Engineer: The target is a PepSY domain-containing protein from Betaproteobacteria: MKIATLLAITTLAASSFSMADNYYCATHPKSEWLAGSVAHTKIVAMGYKVKEFKESGNCYKIEGWNKEGQKVDVYFDPKTLDLVKSKLDD

The starting antibody Fv, with heavy (HC) and light (LC) chains each numbered sequentially, is: VH: QVQLVQSGAEVKKPGSSVKVSCKASGGSIDYGFIHWVRQAPGQGLEWMGIIDPSSGTPYYNQRFKGRVTITADESTSTAYMELSSLRSEDTAVYYCARQGLGSGLALAMDVWGQGTLVTVSS VL: DIVMTQTPLSLSVTPGQPASISCRSSQSLVLPDGTTLLHWYLQKPGQSPQLLIYEASNRFSGVPDRFSGSGSGTDFTLKISRVEAEDVGVYYCMQNILSPPTFGQGTKLEIK

Analyst: Every structure and binding outcome here is a computed prediction, not a measurement.

Engineer: If HC Phe33Tyr goes in, is the complex more or less stable?

Analyst: Far more stable, by prediction, so this becomes the running best. Phenylalanine rests against target His40 and Thr41; tyrosine contacts target Ser37 and His40 and hydrogen-bonds to the histidine. HC Asp52 loses its own bond to that histidine, while HC Gln99 gains one to target Ser37. The added hydroxyl probably drives this rearrangement.

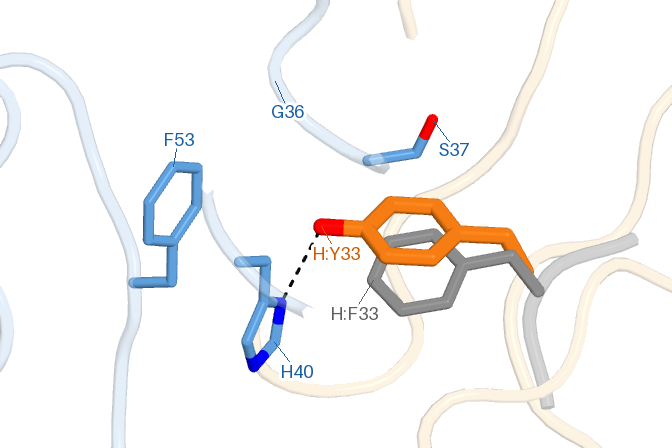
HC Phe33Tyr near target Ser37 and His40, with the old binder overlaid on the new pose, the old side chain gray, the new orange and target residues blue. Throughout, dashed lines are the polar contacts of just the one model drawn; the text counts only contacts that most of the models share.

Engineer: Does LC Leu31Tyr make the binder stick better?

Analyst: No, predicted binding is far worse. Leucine contacts target Leu34 and Val38. Tyrosine gives up the valine and hydrogen-bonds to the backbone of target Lys79, Thr80 and Leu81, while LC Pro32 and LC Ile97 lose packing. The new bonds apparently cannot repay the disturbed fit.

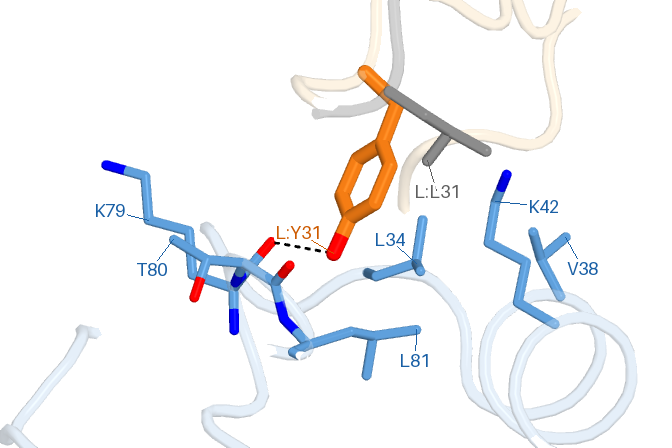
LC Leu31Tyr among target Leu34, Val38, Lys42, Lys79, Thr80 and Leu81.

Engineer: Does binding rise after HC Leu107Val?

Analyst: No, it is predicted to fall sharply. Leucine lies against target Thr41 and Lys42, whereas valine only grazes target Val38 and Thr41. One carbon shorter, it probably lacks the reach.

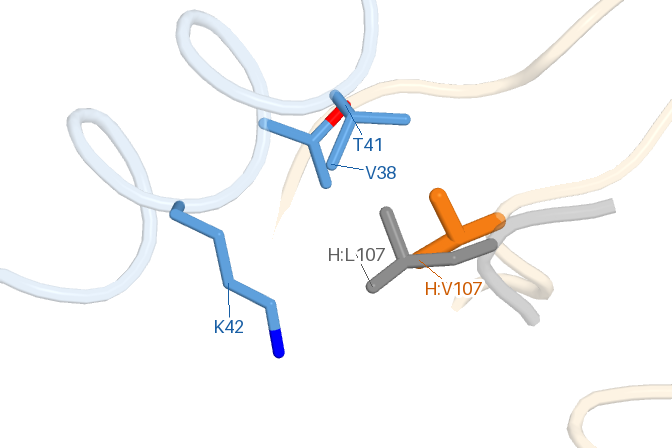
HC Leu107Val beside target Val38, Thr41 and Lys42.

Engineer: Is the complex more or less stable with HC Ile50His?

Analyst: Less stable, as modelled. Both residues merely brush target Ser37. HC Gln99 gains hydrogen bonds, but LC Leu31 loses target Val38. These mixed changes don't clearly explain the decline.

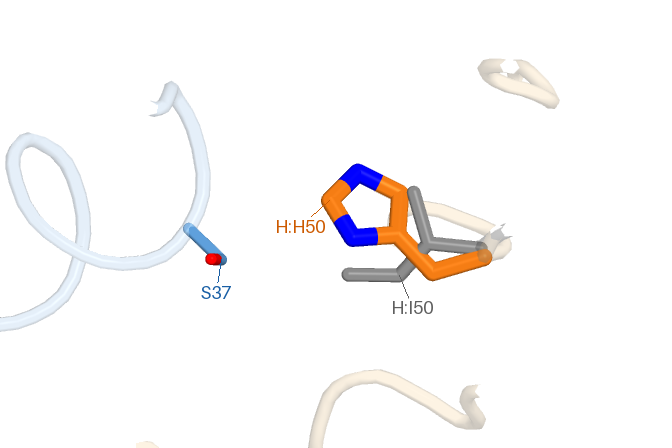
HC Ile50His beside target Ser37.

Engineer: Does LC Ser99Asn improve the binder's grip?

Analyst: Yes, predicted binding improves, and the swap joins the running best. Serine hardly reaches target Ala35, while the longer asparagine settles against it. That seems to outweigh HC Leu107 losing contact with target Lys42.

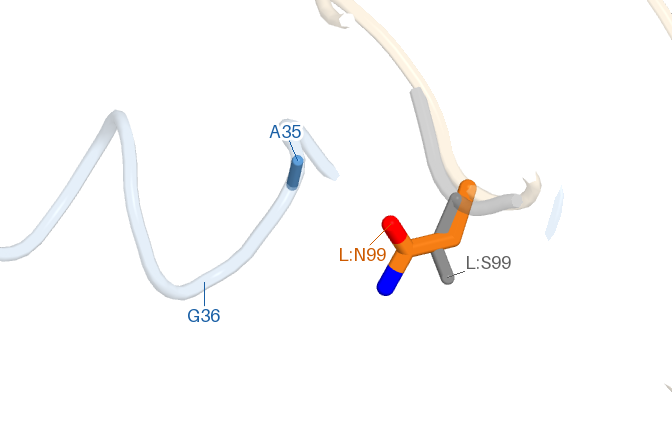
LC Ser99Asn near target Ala35 and Gly36.

Engineer: Does binding rise with LC Leu98Gly?

Analyst: No, computed binding falls steeply. Leucine skims the target from Ser31 to Ala35. Glycine removes that side chain and may loosen the binder's loop, but this variant's placement is too uncertain to read contacts from.

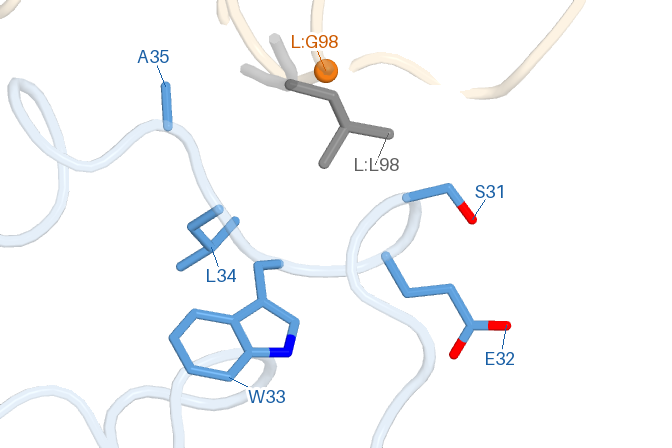
LC Leu98Gly overlaid on the earlier design's pose, beside target Ser31 through Ala35.

Engineer: If HC Leu101Ser goes in, how does the complex's stability change?

Analyst: It is predicted to be about equally stable, and the running best keeps leucine. Leucine contacts target His40 and Thr41, while serine only brushes the threonine, suggesting that this packing is dispensable here.

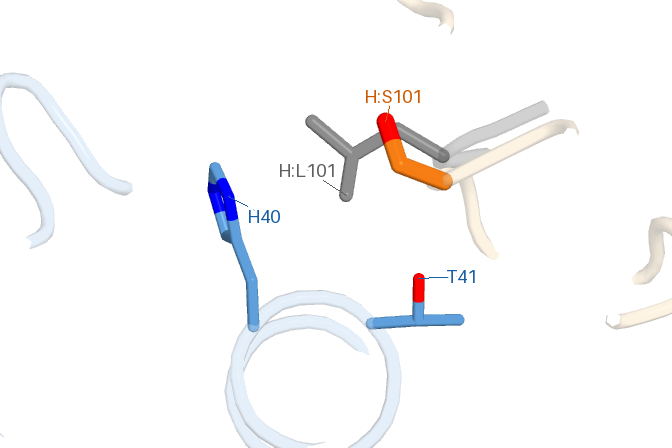
HC Leu101Ser beside target His40 and Thr41.

Engineer: Does the binder stick better with the reversal HC Tyr33Phe?

Analyst: No, modelled binding is far worse. Phenylalanine contacts target His40, Thr41 and Val44, but cannot keep tyrosine's hydrogen bond to the histidine. The binder shifts, and HC Gln99 loses its bond to target Ser37. HC Asp52 bonds to target His40 again, apparently a poor substitute for the hydroxyl.

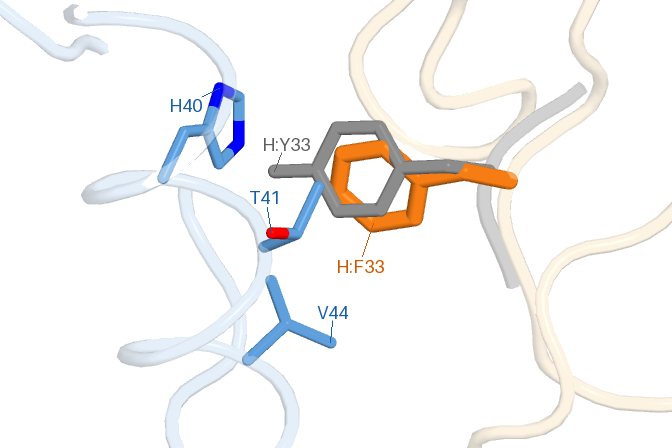
HC Tyr33Phe near target His40, Thr41 and Val44, with the old binder overlaid on the new pose.

Engineer: Does binding go up after HC Asp52Tyr?

Analyst: Yes, it rises in the prediction, and the running best takes this swap. Aspartate sits at the fringe of target His40, whereas tyrosine presses against it. A broad aromatic ring plausibly covers the histidine better than a small carboxylate.

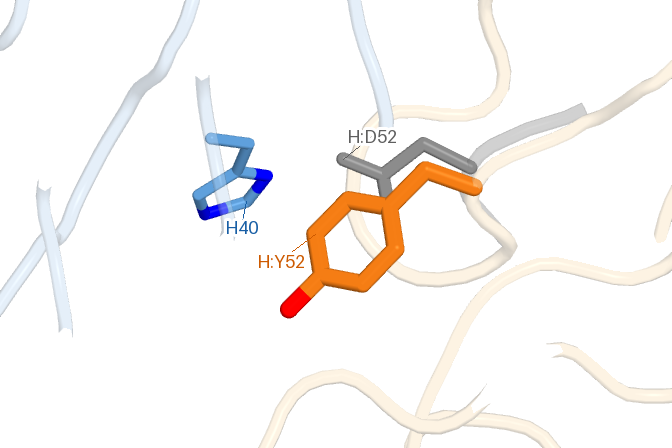
HC Asp52Tyr beside target His40.

Engineer: Would HC Gln99Leu leave the complex more or less stable?

Analyst: Less stable, by prediction. Glutamine hydrogen-bonds to target Ser37. Leucine still contacts that serine but has no polar side-chain group, so packing alone appears not to replace the bond.

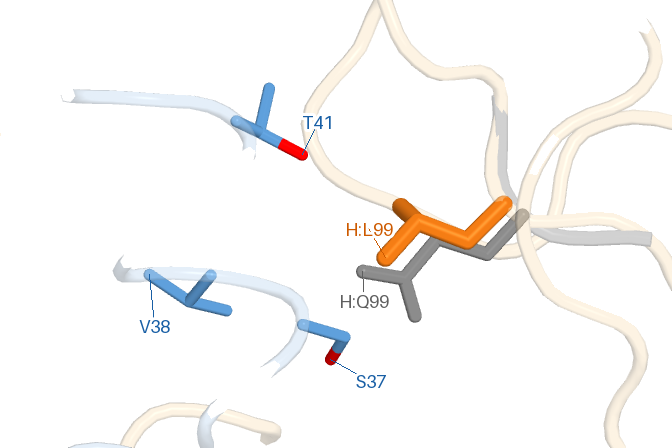
HC Gln99Leu near target Ser37, Val38 and Thr41.

Engineer: Does HC Gln99Pro help the binder hold on?

Analyst: No, predicted binding is much worse. The bond to target Ser37 disappears, and proline makes no lasting contact. HC Leu101 also loses target His40 and Thr41, and LC Leu31 loses target Lys42. Proline's constrained backbone may reshape the loop, compounding the missing bond.

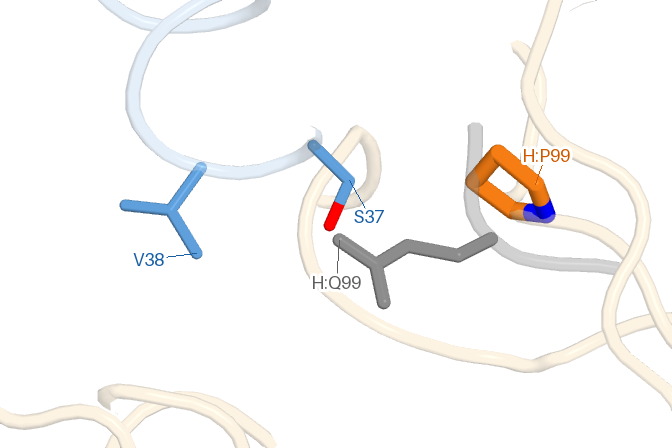
HC Gln99Pro near target Ser37 and Val38.

Engineer: Does binding rise after LC Leu37Ile?

Analyst: No, it is expected to fall. Leucine nestles against target Val38, which isoleucine scarcely meets. The two are the same size, so branching nearer the backbone probably puts the bulk in a less useful place.

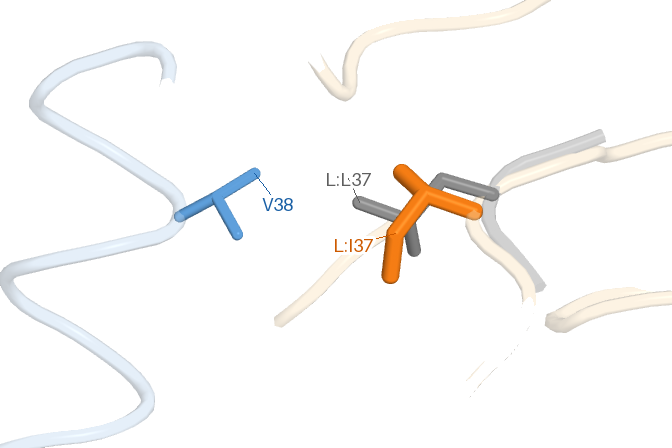
LC Leu37Ile beside target Val38.

Engineer: With HC Leu107Met, is the complex more or less stable?

Analyst: About equally stable, as computed, so leucine stays. Leucine now contacts target Thr41, and methionine adds target Lys42 without a clear benefit. Both seem to have the length that valine lacks.

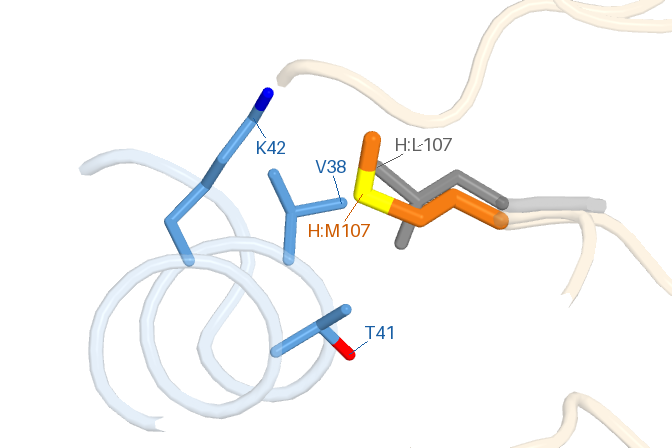
HC Leu107Met near target Val38, Thr41 and Lys42.

Engineer: Does HC Leu101Gly make the binder stick better?

Analyst: No, it makes predicted binding far worse. This position's contacts with target His40 and Thr41 vanish, and the binder shifts. Since serine is tolerated with little contact, glycine's backbone flexibility may matter more than the lost packing.

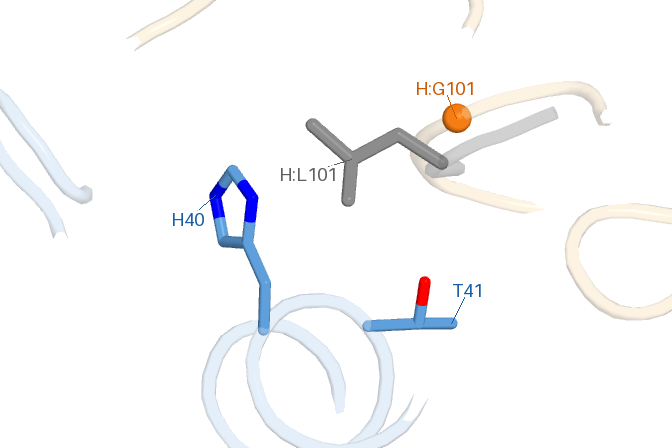
HC Leu101Gly beside target His40 and Thr41.

Engineer: Does binding increase with HC Leu101His?

Analyst: No, modelled binding falls. Histidine trades leucine's packing against target His40 and Thr41 for a glancing touch on the threonine. Serine does likewise without penalty, so the contacts don't explain the difference.

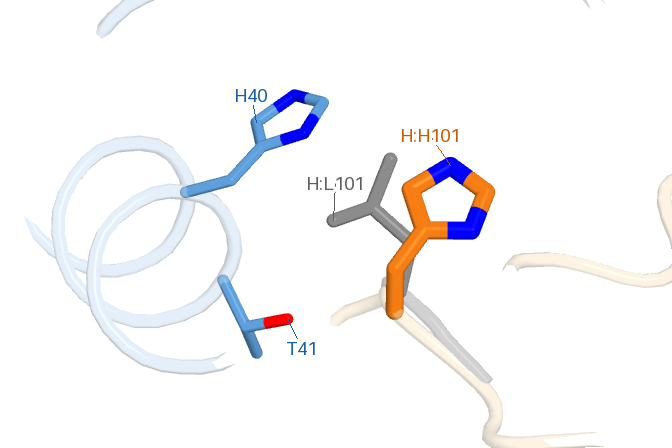
HC Leu101His beside target His40 and Thr41.

Engineer: If HC Pro53Ile goes in, is the complex more or less stable?

Analyst: Predicted stability is about the same, and proline stays. Neither residue keeps any contact with the target, which probably accounts for the indifference.

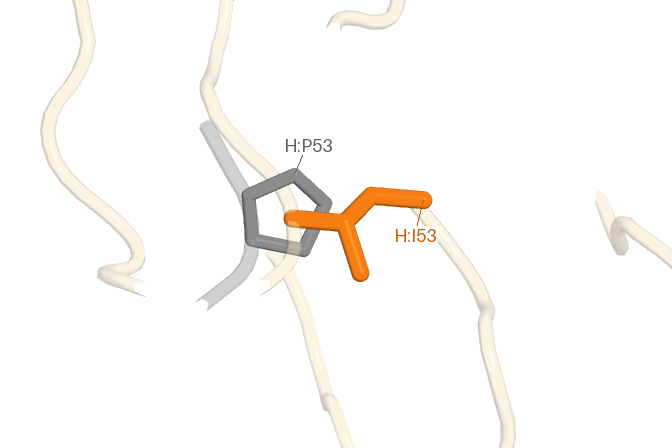
HC Pro53Ile, with no target residue close enough to draw.

Engineer: Does LC Ile97Trp tighten the binder's hold?

Analyst: No, computed binding is far worse. Both residues contact target Leu34 and make a backbone-to-backbone hydrogen bond with target Ala35. Nearby, target Val38 loses LC Leu31 and meets LC Asn96 instead. The large indole may disturb its neighbours, though the contacts don't account for so large a drop.

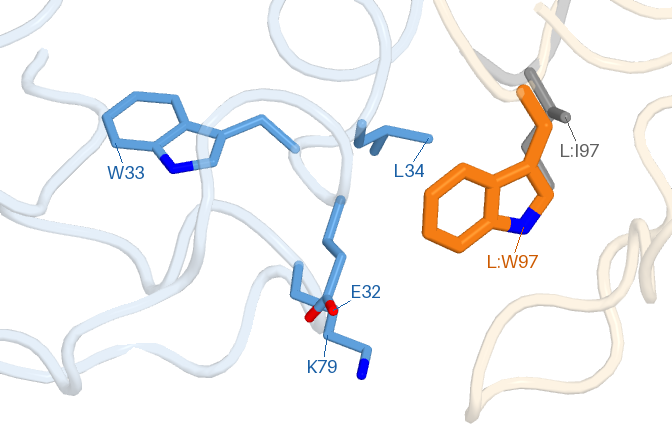
LC Ile97Trp near target Glu32, Trp33, Leu34 and Lys79.

Engineer: Which variant is best overall?

Analyst: The one carrying HC Phe33Tyr + HC Asp52Tyr + LC Ser99Asn. Its interface is confidently modelled, and it is predicted to bind far better than the start: VH: QVQLVQSGAEVKKPGSSVKVSCKASGGSIDYGYIHWVRQAPGQGLEWMGIIYPSSGTPYYNQRFKGRVTITADESTSTAYMELSSLRSEDTAVYYCARQGLGSGLALAMDVWGQGTLVTVSS VL: DIVMTQTPLSLSVTPGQPASISCRSSQSLVLPDGTTLLHWYLQKPGQSPQLLIYEASNRFSGVPDRFSGSGSGTDFTLKISRVEAEDVGVYYCMQNILNPPTFGQGTKLEIK

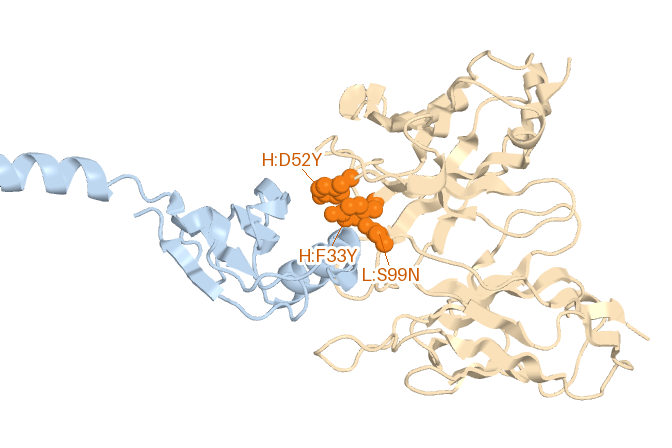
The final complex, with the target pale blue, the binder pale orange and side chains that differ from the start as orange spheres.

Engineer: What does this target want from a binder?

Analyst: Along the target's helix, the predictions favor aromatic packing paired with hydrogen bonds. HC Tyr33 and HC Tyr52 both lie against target His40, the former also bonding to it, while the polar HC Gln99 bonds to target Ser37. Target Val38 suits leucines at LC 31 and LC 37, and target Thr41 suits a long nonpolar residue, leucine or methionine, at HC 107. Target Lys42 forms a salt bridge with LC Asp33 and a hydrogen bond with LC Thr35, though no variant tests those two positions.

At the target's loop residues Leu34 and Ala35, the predictions favor aliphatic side chains at LC 97 and LC 98, and asparagine over serine at LC 99.

They argue against bulky rings at LC 31 or LC 97, branching next to the backbone at HC 107 or LC 37, histidine at HC 50 or HC 101, glycine at HC 101 or LC 98, and losing the hydrogen-bonding groups at HC 33 and HC 99.